The target, 30S ribosomal protein S6 from an unclassified fungus: MPFYELVCISRARLSEPNLADLLRKTATQVMERGGVVRGFENMGEQALPYRMKRHQTYHSEGRYWLMHFDANPNTLTTMDAKLRVDPRVIRHTFIKLGSKLEDVVARPDKT

The starting binder, an antibody Fv: VH: EVQLVESGGGLVQPGGSLRLSCAASGFSLELYFMSWVRQAPGKGLEWVSLINILGIASYADSVKGRFIISRDNSKNTLYLQMNSLRAEDTAVYYCARRGRGLAFDVWGQGTTVTVSS VL: DIQLTQSPSFLSASVGDRVTITCRASQGIIRFLAWYQQKPGKAPKLLIYGASSLQSGVPSRFSGSGSGTEFKLTISSLQPEDFATYYCQQSYAGTPLTFGQGTRLEIK

Predicted complex (target, then binder):
């Protein structure tokens, strides 16, 4: 199962419960499809490199976070679709980190 | 002022039980993977348990079936229920927050558990 | 399980020396390696994450390098406050997470 990094920029000043909901829903999509979430990185609120328009609103700041996970490529398609329609998400990018045969054969346990 | 403070350590007989608490302040515990790491006297660091943001737990083989990690997001507190304690469980127990690079970026001061007859 | 072996286990050096501690993983971990400093009676402190990224508030004399199976922590000019035990830790495997056995650094 390939190893990925999701880089996500959410709306600035989301309440902590609202951000937690977004993180949990994203993690659940991975785990429901047999994947494994390895962790999140919360990188705080930062100015965007340029003003971005998303969901009919312009943004100059965002909340940056990362998720590290193992998933089938088909899972990314579902995640992408969900993140695109979520009004809390300004931008997201998937980065493939590992796809060696050893990584695929040595799948992490779900626990 | 991000802080973790452990409590609940003490002296307990083999076979006994003890519950450790870790109070978090300055951040929301529900946004992070949280872990317990222990250190026996004069020894190195040993990972004990991890809980993800969905509440799914994992354990080192040495404690699996005896220890239960949990958290209460409303109290911003992490717990470790330790059952069937053995002499080799004697250690300082740290709670730790998983941050950037999947590393432990915040640690508590530790609480001491001593298991002896 | 991924074993981490640190070398040396013990090191004695003088103030101003350049010191290097090595951590070797039993299998590839990409760059998911952290370094911690622990002083007697204190909790560990994160120095380096992601093999080479310096944690906020850590002096620039600390640096990390490596990828795959071999990693190094370097202190470019040793200071008296750097007396401590140093641990590497991998977080590439989902579980278990593992630490190196530690390197005790004494200042002459």
């Amino acid at each position: 199962m390939p190893f990925y990094e999701l880089v996500c920029i959410s709306r600035a000043r989301l309440s902590e419960p609202n951000l937690a909901d977004l993180l949990r829903k994203t993690a659940t999509q991975v785990m429901e499809r047999g994947g494994v979430v390895r962790g999140f990185e919360n990188m705080g609120e930062q100015a965007l490199p340029y003003r971005m328009k998303r969901h009919q609103t312009y943004h100059s700041e965002g909340r940056y976070w990362l998720m590290h996970f193992d998933a089938n490529p088909n899972t990314l398609t579902t995640m992408d679709a969900k993140l695109r329609v979520d009004p809390r998400v300004i931008r997201h990018t998937f980065i493939k980190l590992g796809s060696k045969l050893e990584d695929v054969v040595a799948r992490p346990d779900k626990t | 002022e991000v802080q973790l403070v452990e409590s609940g350590g003490g002296l307990v007989q083999p076979g006994g039980s003890l519950r450790l608490s870790c109070a978090a302040s300055g951040f929301s515990l529900e946004l992070y993977f949280m872990s317990w790491v222990r250190q026996a006297p004069g020894k190195g660091l040993e990972w004990v348990s991890l809980i993800n943001i969905l509440g799914i737990a994992s354990y080192a083989d040495s404690v699996k079936g005896r220890f239960i990690i949990s958290r209460d997001n409303s109290k911003n507190t992490l717990y470790l229920q330790m059952n069937s304690l053995r002499a080799e469980d004697t250690a300082v127990y740290y709670c730790a927050r998983r941050g950037r690079g999947l590393a432990f970026d915040v640690w508590g001061q530790g609480t001491t558990v001593t298991v002896s007859s | 399980d991924i074993q981490l072996t640190q070398s040396p286990s013990f090191l004695s050096a003088s103030v101003g020396d350049r010191v290097t501690i090595t951590c070797r993983a039993s299998q590839g971990i990409i760059r998911f390696l952290a370094w911690y400093q622990q002083k007697p009676g204190k909790a560990p402190k994160l120095l380096i994450y992601g093999a080479s990224s310096l944690q906020s508030g850590v002096p620039s004399r600390f640096s990390g390098s490596g990828s795959g199976t071999e990693f190094k922590l370097t202190i470019s000019s040793l200071q008296p406050e750097d007396f401590a035990t140093y641990y590497c830790q991998q977080s590439y495997a989902g579980t278990p997470l593992t630490f190196g056995q530690g390197t005790r650094l004494e200042i002459k």

The site combines a helical patch (E16 to M31), a strand segment (V36 to M43) and further strand residues including F3, H68 and L97. Binder residues carry H: for heavy or L: for light, target residues have no prefix, and numbering is sequential along each chain. All structures and binding effects here are computed rather than measured. Each mutant is built on, and compared with, the best design so far, the baseline.

The first mutant is H:G99L/L:I30V/L:Y92N. H:G99 grazes F40 and E41, both light-chain residues rest on F3, and L:Y92 hydrogen-bonds to D103 and, through its backbone, to R38. The mutant scores far below the baseline and has no reliable pose. Leucine may crowd CDR-H3, but the three effects cannot be separated.

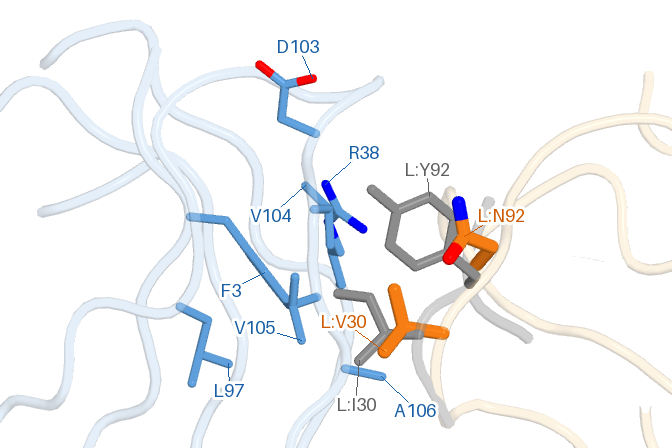
L:I30V/L:Y92N near F3, R38 and D103, with old side chains gray, new ones orange and target residues blue. In every panel, a dashed line is a polar contact in that particular model; the discussion ignores those that don't recur across predictions.

H:F33T/H:L102W/L:Y92W changes the same tyrosine, plus H:F33, which lies along R38 to F40, and H:L102, which covers R38 and G39. Predicted affinity decreases, and the binding mode is unresolved. Removing one ring and adding bulk elsewhere could spoil the fit against the strand.

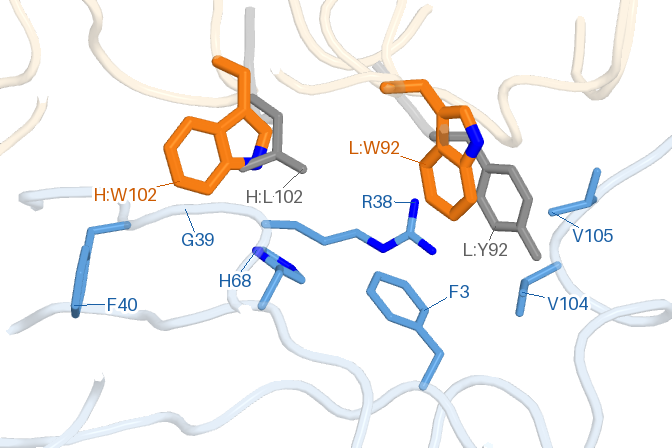
H:L102W/L:Y92W with F3, R38, G39 and H68.

H:R98N replaces a CDR-H3 arginine that hydrogen-bonds to the backbone of R38. It underperforms badly in silico, with no dependable pose. Asparagine is probably too short to make that bond.

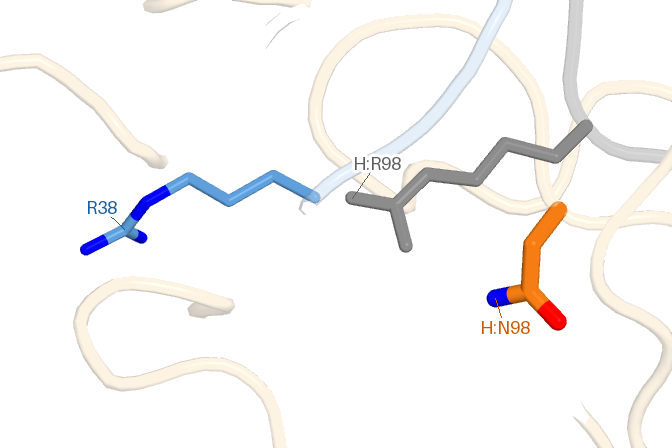
H:R98N beside R38.

In H:L31F/L:I30P, the original leucine sits against E16, L19 and A20 while its backbone bonds to N42, and the isoleucine touches F3. Predicted affinity decreases sharply and no clear pose emerges. The ring may be too large for the helical patch, or proline may distort CDR-L1.

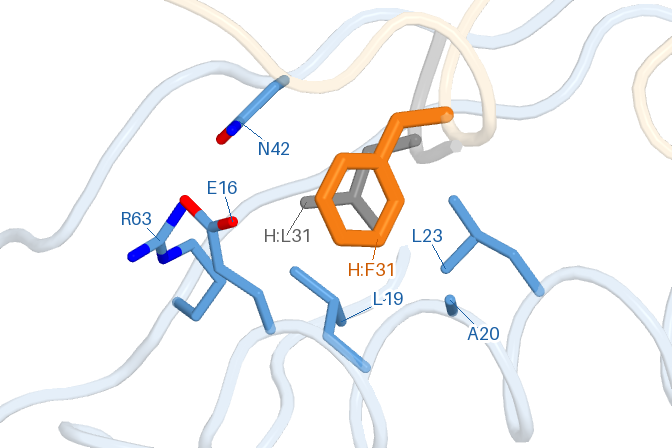
H:L31F among E16, L19, A20 and N42.

L:Y92W now comes alone, replacing the tyrosine that contacts F3, R38 and D103. It scores below the baseline. There is no trustworthy pose to inspect, but losing the hydroxyl that can bond to D103 is a plausible cost.

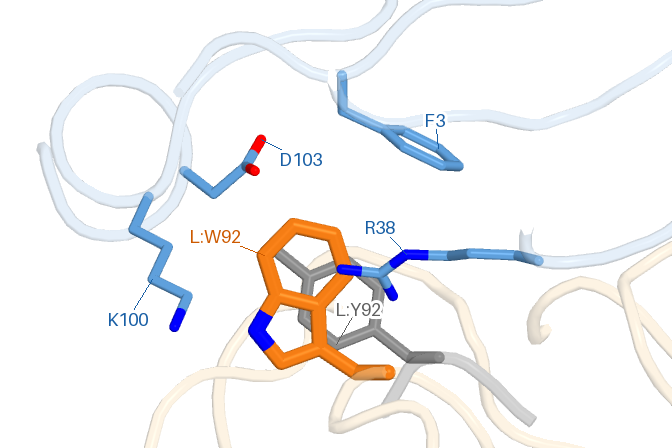
L:Y92W near F3, R38 and D103.

H:N52D/H:R100L alters an asparagine that brushes M31 and an arginine lying against E41 and M43. Predicted affinity increases greatly, and this becomes the baseline. H:L100 rests on M43, while H:D52 has no lasting target contact. Leucine may suit the nonpolar methionine, and the lower net charge may help near R24 and R38, though neither substitution is tested alone.

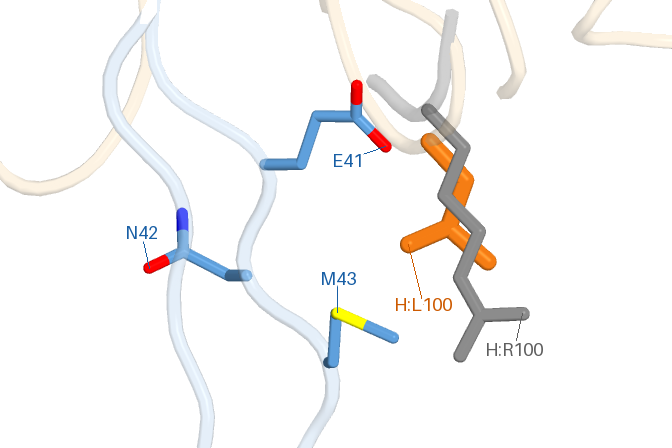
H:R100L with E41, N42 and M43.

H:S28T/H:G101N changes a serine touching E16 and a glycine whose backbone bonds to E41. The pair scores far below the baseline. H:T28 hydrogen-bonds to E16 and H:N101 keeps the E41 bond, but H:L31 loses E16, L:F32 loses L97, and H:R71 approaches the like-charged R24. These changes may outweigh the added bond.

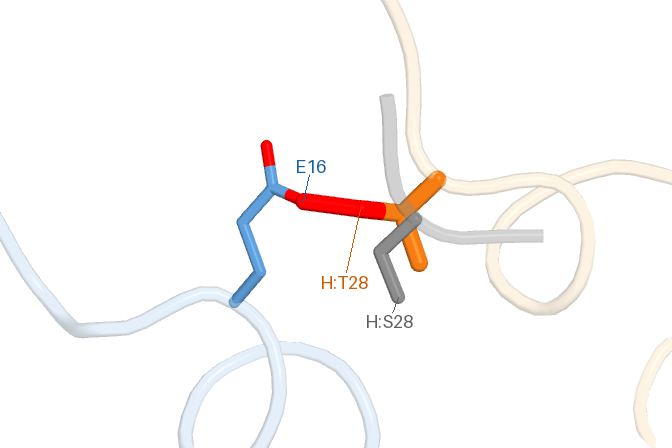
H:S28T beside E16.

Of the residues changed in L:I30L/L:S53T/L:G94I, only L:I30 steadily touches the target, at F3 and L97. The mutant outperforms the baseline in silico, and all three substitutions are kept. L:L30 retains only F3, L:T53 makes no steady contact, and L:I94 reaches V36 and R38. That added nonpolar packing is a plausible cause, though it is not isolated.

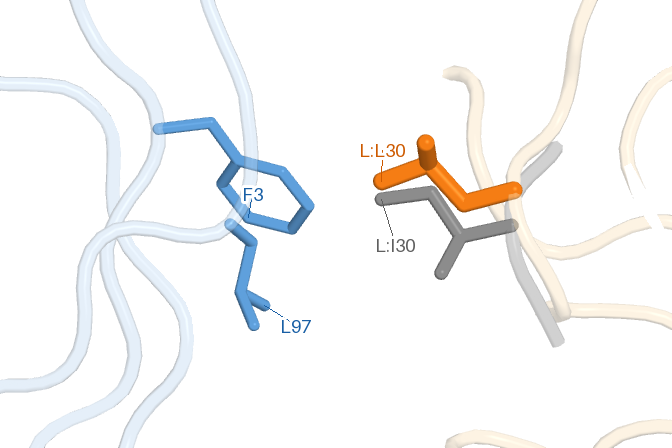
L:I30L with F3 and L97.

L:Y92W returns on this baseline, where the tyrosine lies against F3 and R38 and makes a backbone bond to R38. Predicted affinity is essentially unchanged, so tyrosine stays. Tryptophan preserves those contacts, although L:F32 loses L97. The tyrosine has no D103 bond to give up here, which may explain why the swap is now tolerated.

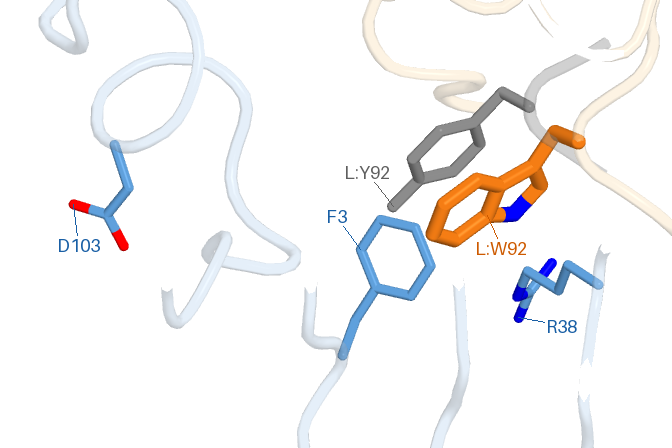
L:Y92W with F3, R38 and D103.

H:L31Q puts an amide in place of the leucine contacting E16, L19, A20 and N42. It scores far below the baseline and cannot be placed reliably. The small nonpolar surface of L19 and A20 probably offers glutamine little in return for shedding water.

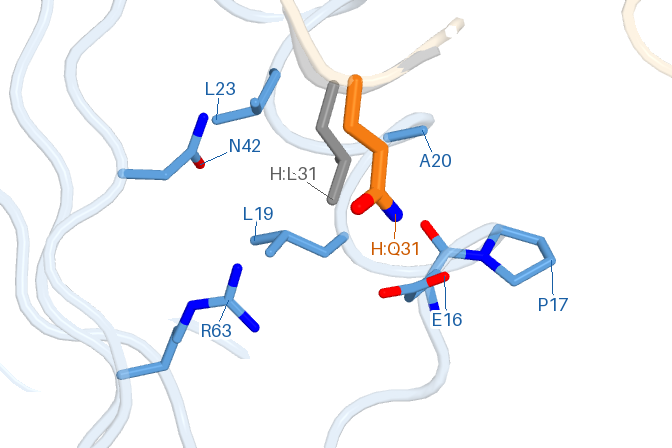
H:L31Q laid onto the baseline pose, near E16, L19, A20 and N42.

H:E30I/H:L31I/H:L54I changes that leucine again, along with H:E30, which touches A20 and forms a salt bridge with R24, and H:L54, which leans on R24. Predicted affinity decreases. H:I30 meets E16, P17 and A20; H:I31 meets L19, A20, L23 and N42; H:I54 meets R24 and M31. The new packing apparently fails to repay the lost salt bridge and N42 backbone bond, and contacts with V37 and R38 also thin out.

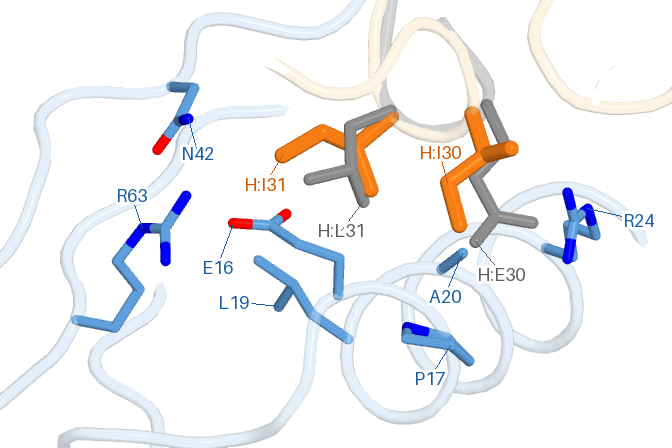
H:E30I/H:L31I near E16, A20, R24 and N42.

H:S58Y enlarges a CDR-H2 serine with no persistent target contact. It scores above the baseline and is carried forward. The tyrosine only skims M31, while H:L54 gains A27. The benefit may come from how the loop settles, since the direct contact explains little.

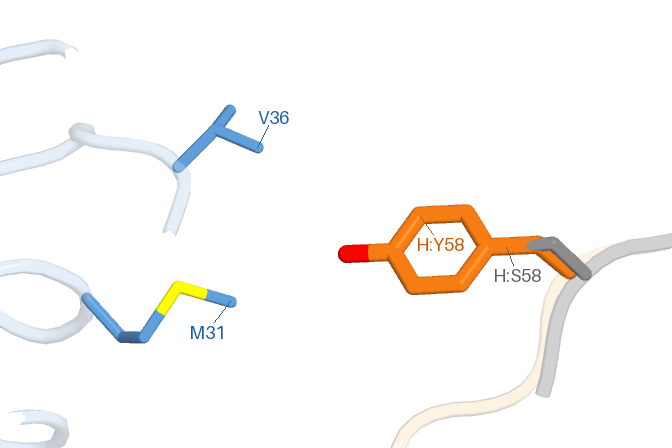
H:S58Y with M31 and V36.

H:R98V removes the arginine bonded to the R38 backbone. It scores level with the baseline, which keeps arginine. The pose shifts: valine grazes F40, H:F33 loses R38 and G39, H:L31 trades E16 for packing against L23 and N42, and H:Y32 bonds to the N42 backbone. This rearrangement may compensate, so the lost bond alone is unlikely to explain H:R98N on the earlier baseline.

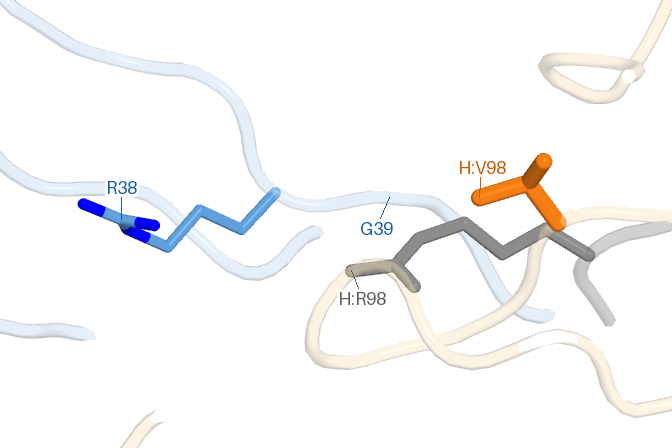
H:R98V beside R38 and G39.

H:L31E/H:G99R/L:Y92A replaces the leucine on the helical patch, the glycine near F40 and E41, and the tyrosine contacting F3 and R38. It underperforms by a wide margin in silico, leaving no credible pose. Glutamate near E16, bulk at the glycine and a missing ring on F3 could each contribute.

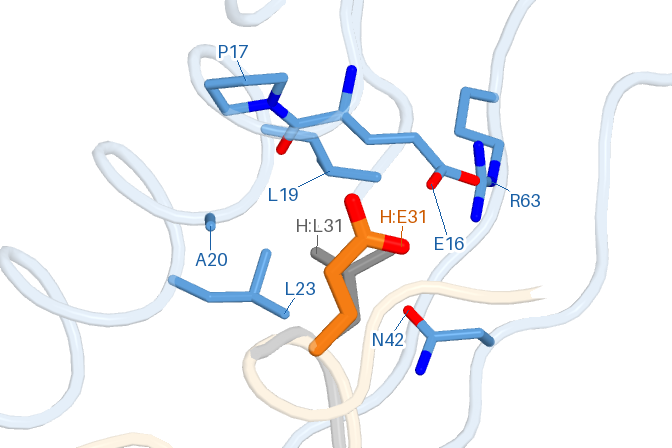
H:L31E laid onto the baseline pose, near E16, L19 and A20.

H:I53Q changes an isoleucine nestled against L23, R24 and F40, with a backbone bond to R24. Predicted affinity decreases steeply. Glutamine keeps only F40, and H:L31 loses its bond to N42. This hydrophobic spot between helix and strand seems to need a nonpolar occupant.

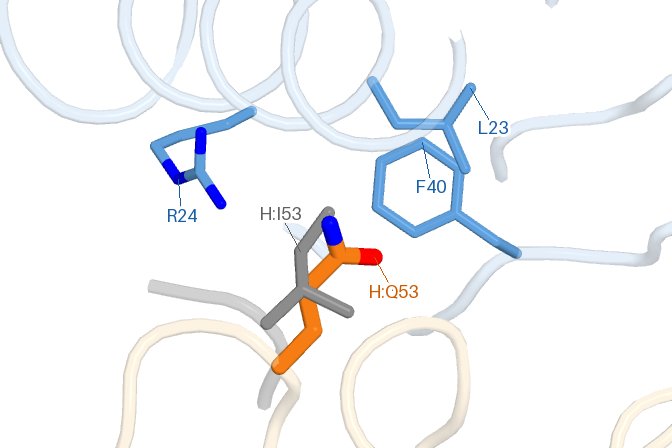
H:I53Q among L23, R24 and F40.

The best design carries H:N52D/H:S58Y/H:R100L/L:I30L/L:S53T/L:G94I and scores far above the start, with a confidently modelled interface: VH: EVQLVESGGGLVQPGGSLRLSCAASGFSLELYFMSWVRQAPGKGLEWVSLIDILGIAYYADSVKGRFIISRDNSKNTLYLQMNSLRAEDTAVYYCARRGLGLAFDVWGQGTTVTVSS VL: DIQLTQSPSFLSASVGDRVTITCRASQGILRFLAWYQQKPGKAPKLLIYGASTLQSGVPSRFSGSGSGTEFKLTISSLQPEDFATYYCQQSYAITPLTFGQGTRLEIK

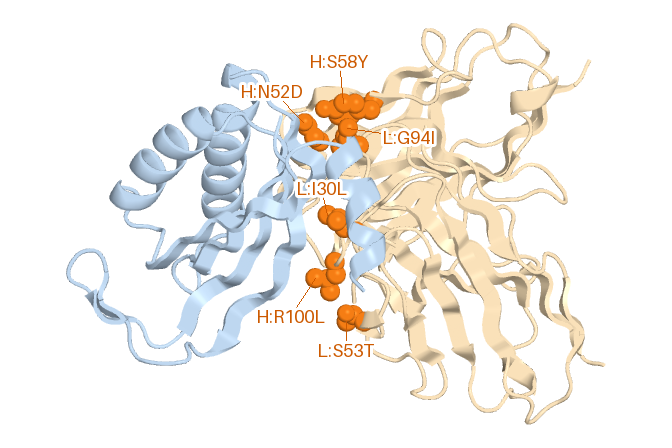
The final complex, with the target pale blue, the binder pale orange and the substituted side chains as orange spheres.

The predictions favor aliphatic side chains on the helical patch: leucine at H:31 against L19 and A20, and isoleucine at H:53 against L23 and F40, with H:E30 pairing with R24 nearby. Along the strand, H:F33 and H:L102 cover R38 and G39, while binder backbone groups bond to R38, E41 and N42. F3 is met by L:L30, L:F32 and an aromatic at L:92, where tyrosine is the safer choice, and L:R31 pairs with E5.

They also favor tyrosine at H:58 and, as groups, H:N52D/H:R100L and the light-chain trio that brings L:I94 onto V36 and R38. H:98 accepts arginine or, in the final background, valine. The clearest things to avoid are glutamine at H:31 or H:53 and, at least in the starting background, asparagine at H:98. Replacing H:G99 or H:G101 also looks risky, though that evidence comes only from combined substitutions.